# Designing a minibinder for a Nocardioides protein

The target is the methylated-DNA-[protein]-cysteine S-methyltransferase DNA binding domain-containing protein from Nocardioides.

Target sequence: MPTDTVPNLARQAEQILVAIARESVDPITYGELAERLTPEGQRAVPARQIGKVIVEMRDRRGTWSWTPFLTAWVVNADTGEPGEGYFVNGVGDAAAVRAKTHERLVGGIYEA

Starting binder: SKENEILRKRIKSIFEKLKVKAKKEGSSEEVFKALDGIEKIAEENNQNLDDVKDMLEIAKKSGKISEKLLKYAIKLLEEPDNQ

Predicted structure:
């Protein structure tokens, strides 16, 4: 069963990030997301692939119109900010995006 | 689809009015950039009026638009579609 394709990883990442976003406005790093996407005992998902997963999740029209904003939770460990090409910077800062997204999830707006 | 086209025209109309108000208030270029960015995101992601409202609230919380402009936008978003 293939679990390492970018579309499959993006679907998994969405569920991981929804769960995190429901509990906290605090982000996770690219490395932590890679670790969570890696099955026990298997080689870690490369950091380069995580960037592709983020782009795929951002561009995918999933079951929720707000799914692209979940990418605000994934940050570079060095900067504490999302990577380049993160489109939500045009809307507002990542912390504000996380706050609003958390609010929507607590209010029960995410329904697949 | 005709329903998506109606929504896009409604959003475009709202943002035209927001830019007129921002211009009358002497708003900075940052305000106009934020408005253009939100309109583009809404179009590209087929977002509804509630999504647009939430993005404008993010912009206000981030200091990109004023509370006054946000309140005006909310009035426009709550109006019946009769334009």
């Amino acid at each position: 069963m293939p679990t390492d394709t970018v579309p499959n990883l993006a679907r998994q990442a969405e569920q991981i990030l929804v769960a995190i976003a429901r509990e906290s406005v605090d982000p996770i790093t690219y490395g932590e997301l890679a670790e969570r996407l890696t099955p026990e005992g298997q080689r870690a998902v490369p950091a380069r692939q995580i960037g592709k997963v983020i782009v795929e999740m951002r561009d995918r029209r999933g079951t929720w119109s707000w799914t692209p904003f979940l990418t605000a939770w994934v940050v570079n460990a060095d900067t504490g900010e999302p990577g380049e090409g993160y489109f939500v910077n045009g809307v507002g800062d990542a912390a504000a995006v996380r706050a609003k997204t958390h609010e929507r999830l607590v209010g029960g707006i995410y329904e697949a | 689809s005709k329903e998506n086209e109606i929504l896009r025209k409604r959003i475009k109309s709202i943002f035209e009015k927001l830019k007129v108000k921002a211009k009358k208030e002497g708003s900075s270029e940052e305000v106009f950039k934020a408005l253009d960015g939100i309109e583009k995101i809404a179009e590209e992601n087929n977002q509804n009026l509630d999504d647009v409202k939430d993005m404008l609230e993010i912009a206000k919380k981030s200091g990109k638009i004023s509370e006054k402009l946000l309140k005006y936008a909310i009035k426009l978003l709550e109006e019946p579609d009769n334009q």

All structures and binding effects here are computational predictions, not experimental measurements.

## Binder helices 2 and 3

Problem: How does I41K compare with the starting design, our current lead?

Solution: It is predicted to bind far worse. Binder Ile41 rests against target Phe87, whereas the lysine variant has no reliable placement. A charged group probably suits this nonpolar contact poorly.

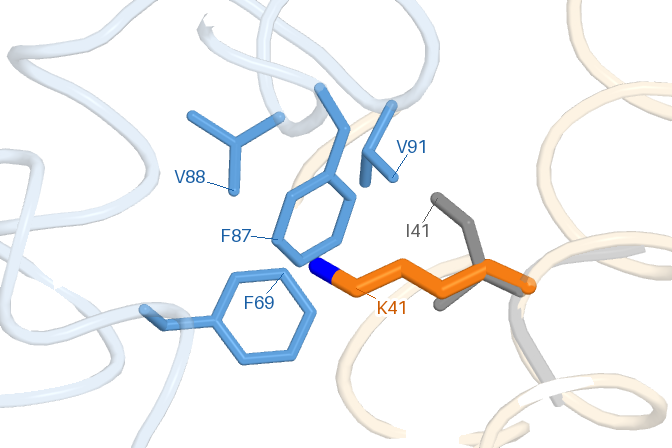
I41K is laid onto the earlier pose near target Phe87 and Val91, with the old side chain gray, the new one orange and target residues blue. Throughout, dashed lines are the polar contacts of just the one model drawn; only those that persist from model to model count as bonds in the text.

Problem: What happens with I41W, A59Y and K61W together?

Solution: The design scores below the current lead. Besides Ile41's contact with target Phe87, binder Ala59 grazes target Val91, and binder Lys61 grazes target Ala96 and Ala99. With three large rings substituted, the binding mode becomes uncertain. Crowding is plausible, but no single change can be blamed.

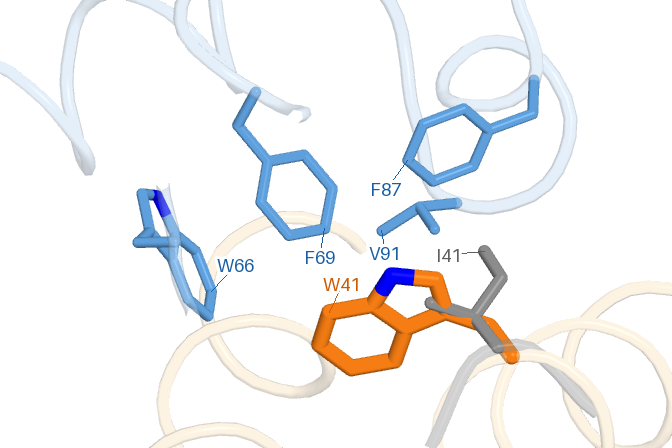
I41W is laid onto the earlier pose beside target Trp66, Phe69, Phe87 and Val91.

Problem: How do A34S, M55L and K64T fare?

Solution: They make a poorer predicted binder. In the current lead, Met55 sits against target Trp66, Phe69 and Val91, Lys64 meets target Gly92, and Ala34 brushes target Gly90. The variant cannot be placed reliably, so its contacts cannot tell us which change matters.

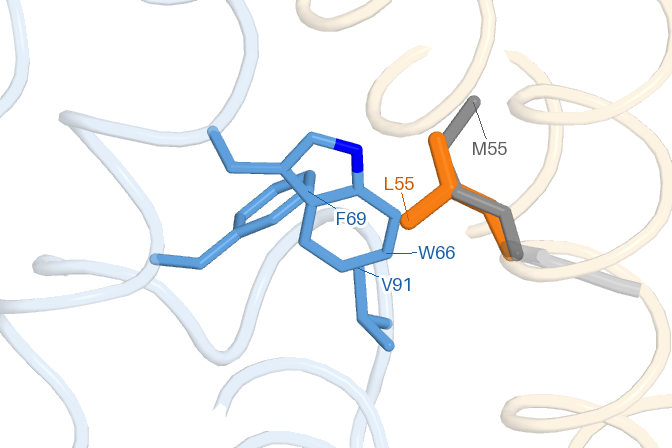
M55L is shown with target Trp66, Phe69 and Val91.

Problem: What do N45Y, D50R and Y72E do together?

Solution: The modelled interface improves, and all three changes enter the current lead. Binder Asn45 only skims target Arg61 and Pro68, while Tyr45 lies against target Arg58, Asp59 and Pro68 and hydrogen-bonds to the first two. Binder position 50 trades a glancing contact with target Arg104 for packing against target Ile109, and binder Lys64 gains target Gly90. Position 72 has no lasting contact either way. Tyrosine's broad ring and polar tip may suit this mixed surface, though its contribution is not isolated.

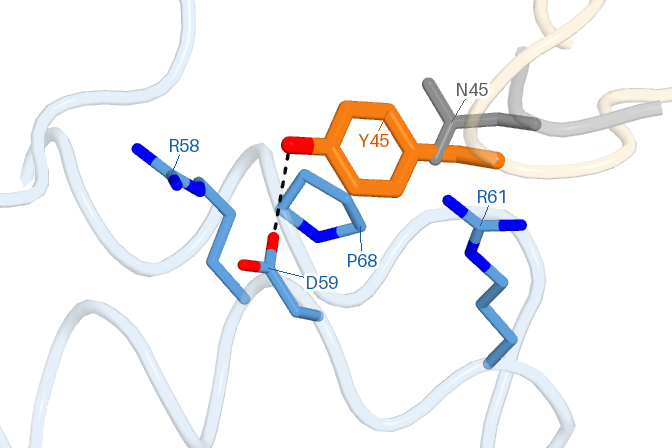
N45Y is shown with target Arg58, Asp59, Arg61 and Pro68.

## Around the target's Val91 loop

Problem: What is the effect of I38F?

Solution: It is computed to be strongly unfavorable and is dropped. Binder Phe38 touches target Val91 just as isoleucine does, and binder Tyr45 even gains target Phe87. These contacts do not explain the loss.

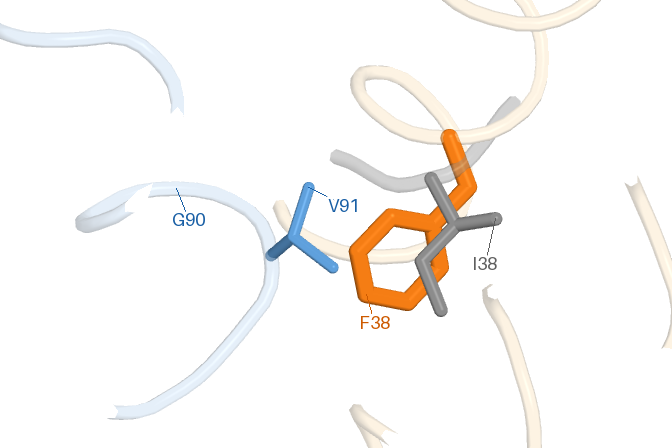
I38F is shown beside target Gly90 and Val91.

Problem: How does S62V change the prediction?

Solution: The modelled interface deteriorates sharply. Binder Ser62 nestles against target Gly92 and hydrogen-bonds to the backbone of target Asp93; with valine, no dependable complex emerges. Valine lacks the hydroxyl and adds a branch, either of which could matter so close to the target's backbone.

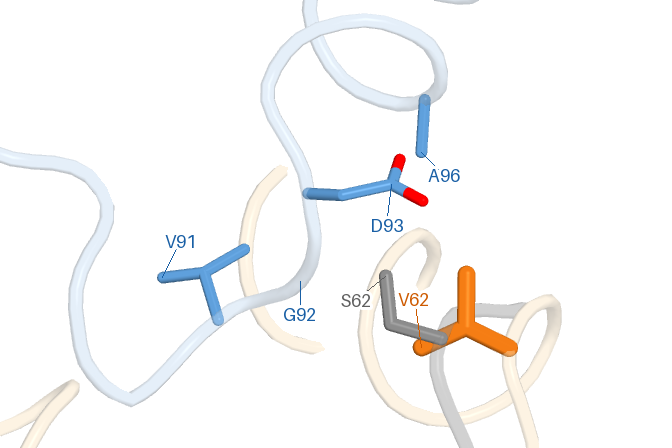
S62V is shown with target Val91, Gly92, Asp93 and Ala96.

## The polar contacts and their neighbors

Problem: Where does D51S rank against the current lead?

Solution: It scores far below. Binder Asp51 hydrogen-bonds to target Ser65, and the serine variant has no well-defined position on the target. Serine can also form hydrogen bonds, but it may lack the reach or negative charge needed here.

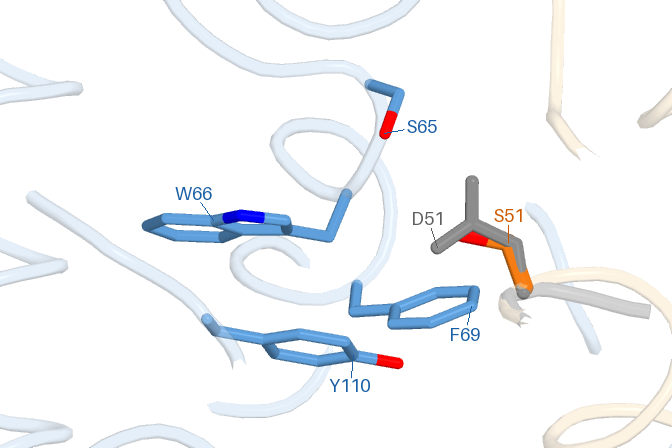
D51S is shown with target Ser65, Trp66, Phe69 and Tyr110.

Problem: What follows from combining Y45V, D51T and A59Y?

Solution: The result is a much poorer predicted binder, with an unresolved placement. Valine lacks the ring and hydroxyl that binder Tyr45 presents to target Arg58, Asp59 and Pro68, and tyrosine adds bulk where Ala59 grazes target Val91. Threonine, like serine, removes the carboxylate that bonds to target Ser65. That could be enough, but the effects cannot be separated.

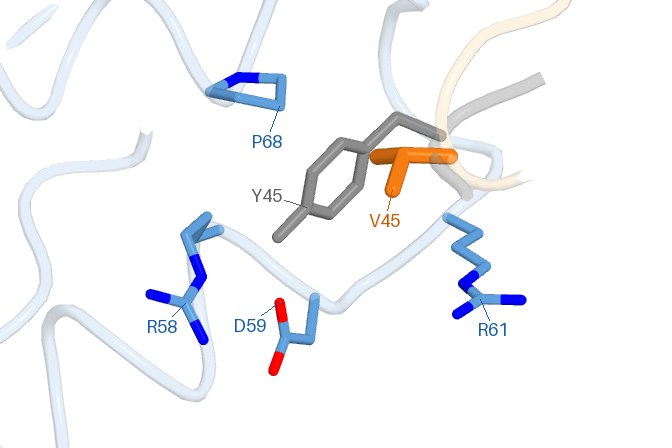
Y45V is laid onto the earlier pose near target Arg58, Asp59, Arg61 and Pro68.

Problem: How does the binder respond to D54Y?

Solution: Predicted binding is far worse. Binder Asp54 lies against target Lys100, forms a salt bridge with target Arg104 and hydrogen-bonds to target Tyr110. Tyrosine leaves the binding mode in doubt, probably because a large neutral ring cannot replace a compact acid among positive charges.

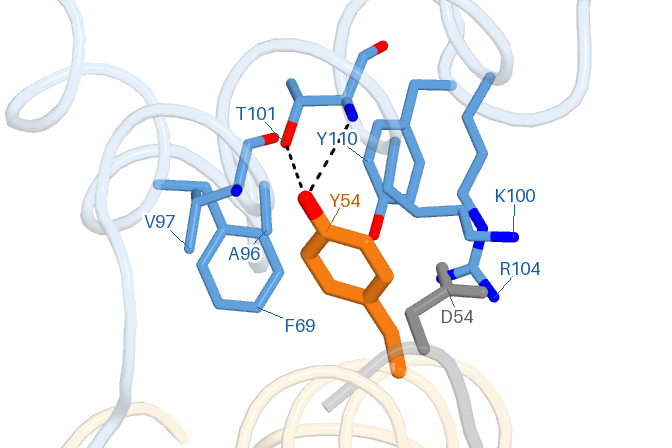
D54Y is shown with target Lys100, Arg104 and Tyr110 among its neighbors.

Problem: What does K61A do?

Solution: It is predicted to bind better and becomes the current lead. Both lysine and alanine make only slight contact with target Ala96, so the contacts offer no explanation. Alanine may stabilize binder helix 3, or removing a positive charge may help near the target's basic residues.

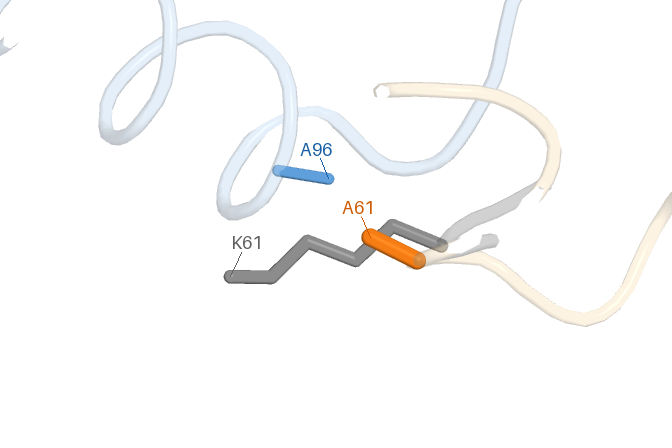
K61A is shown beside target Ala96.

## Across the target's Ser65 to Phe69 stretch

Problem: How do Y45W, Q47H and R50F compare with the current lead?

Solution: Together they are computed to be highly unfavorable. In the lead, Tyr45 now rests on target Arg58 and Pro68, Gln47 hydrogen-bonds to the backbone of target Ser65, and Arg50 meets target Ile109. No trustworthy arrangement is found with the new rings, which may fit these sites poorly; individual effects are unknown.

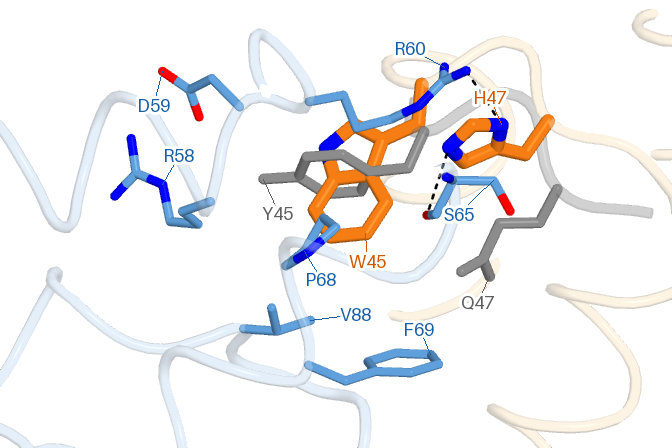
Y45W and Q47H are shown with target Arg58, Ser65 and Pro68 among the surrounding residues.

Problem: What does M55L do on its own?

Solution: The modelled interface deteriorates, so methionine stays. Leucine still meets target Trp66 and Phe69 but loses target Val91, as do binder Ile58 and Lys64. Methionine's longer, flexible chain seems better able to span the aromatic pair and the loop. This may also account for some of the earlier loss with A34S and K64T.

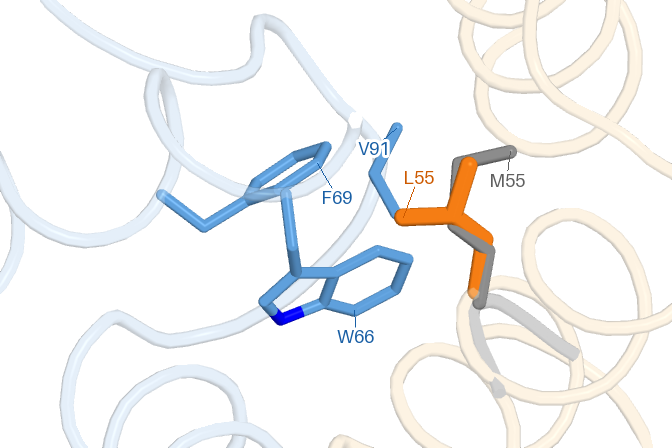
M55L is shown among target Trp66, Phe69 and Val91.

Problem: What happens with Y45Q, Q47Y and R50Y?

Solution: This design scores far below the current lead. It replaces the binder side chains that meet target Arg58, Pro68, Ser65 and Ile109, and its placement is uncertain. Losing the ring at 45 or the amide at 47 could matter, but neither is tested alone.

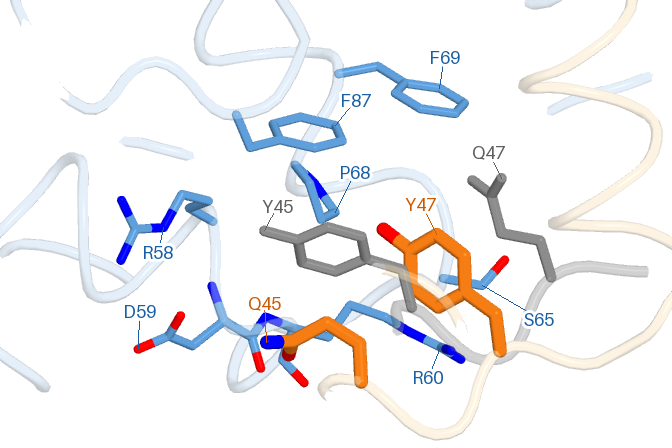
Y45Q and Q47Y are shown near target Arg58, Ser65, Pro68 and Phe69.

Problem: How do Q47E, E57D and A59S fare together?

Solution: They are predicted to bind much worse. Binder Ser59 turns a faint contact with target Val91 into hydrogen bonds to its backbone, and binder Asp57 keeps glutamate's salt bridge with target Lys100. However, binder Glu47 loses the bond to target Ser65, perhaps because glutamate cannot donate a hydrogen bond as glutamine can. Binder Glu44 also loses its backbone bond to target Arg61, and Tyr45 exchanges target Pro68 for Arg60. These losses may outweigh the new bonds.

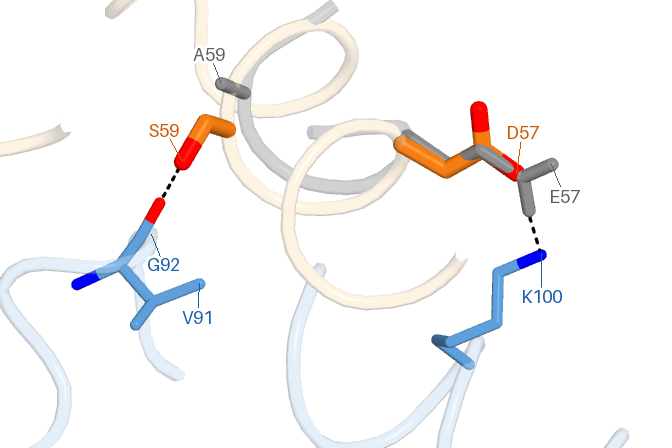
E57D and A59S are shown with target Val91, Gly92 and Lys100.

## Binder helix 1 and the contact face

Problem: What is the effect of N4R?

Solution: The design is a better predicted binder and takes over as the current lead. Neither residue at position 4, in helix 1, keeps contact with the target, although binder Tyr45 regains a hydrogen bond to target Arg58. The effect is presumably indirect, and its cause is unclear.

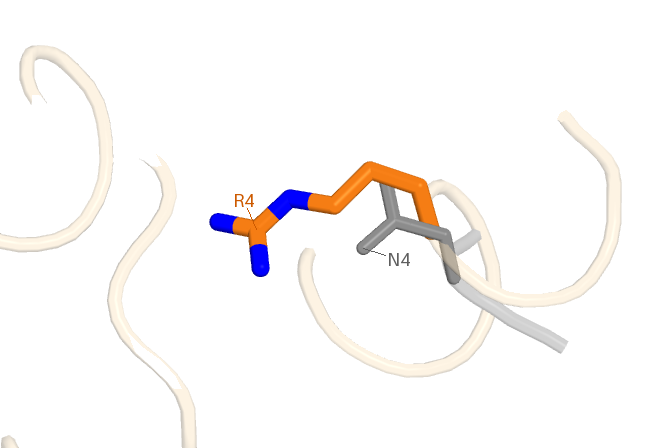
N4R is shown with no target residue close enough to draw.

Problem: What do I41T, E44W and I58Y do together?

Solution: The modelled interface deteriorates greatly, and the changes are dropped. In the current lead, Ile41 touches target Val88 and Val91, Glu44 makes a backbone hydrogen bond to target Arg61, and Ile58 sits among target Trp66, Val91, Ala96, Val97 and Lys100. The variant has no convincing placement. Tyrosine could overfill that pocket and threonine could weaken nonpolar packing, though neither is isolated.

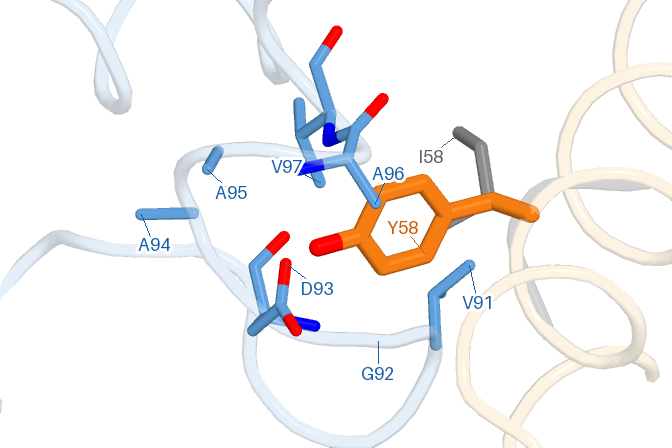
I58Y is laid onto the earlier pose along target Val91 to Val97.

## What this target wants

The best design carries N4R, N45Y, D50R, K61A and Y72E. It is predicted to bind far better than the start, with a confidently modelled interface.

Final binder: SKEREILRKRIKSIFEKLKVKAKKEGSSEEVFKALDGIEKIAEEYNQNLRDVKDMLEIAKASGKISEKLLKEAIKLLEEPDNQ

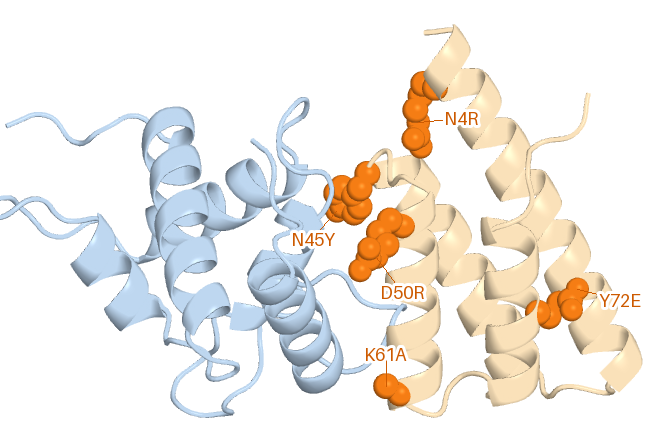
The final complex shows the target in pale blue, the binder in pale orange and the changed side chains as orange spheres.

The predictions favor an aliphatic center: binder Ile38, Ile41, Met55 and Ile58 around target Val91, with the latter two also meeting target Trp66. Even a similar side chain, leucine at 55, fits less well in the model.

Around that center, they favor acids at binder positions 51, 54 and 57, facing target Lys100 and Arg104. Binder Gln47 and Asp51 hydrogen-bond to target Ser65, and the small Ser62 bonds to the backbone of target Asp93. Binder Tyr45 covers target Arg58, Pro68 and Val88, while Arg50 reaches target Ile109 despite the like charge of nearby Arg104; these two are supported only as part of a combination. Alanine at 61 and arginine at 4 each help the prediction without adding a contact of their own.

The predictions disfavor lysine at 41, phenylalanine at 38, valine at 62 and replacing the acids at 51 or 54 with the neutral residues tried. Added bulk or an extra hydrogen bond is not enough to improve predicted binding, so check what happens to the existing contacts too.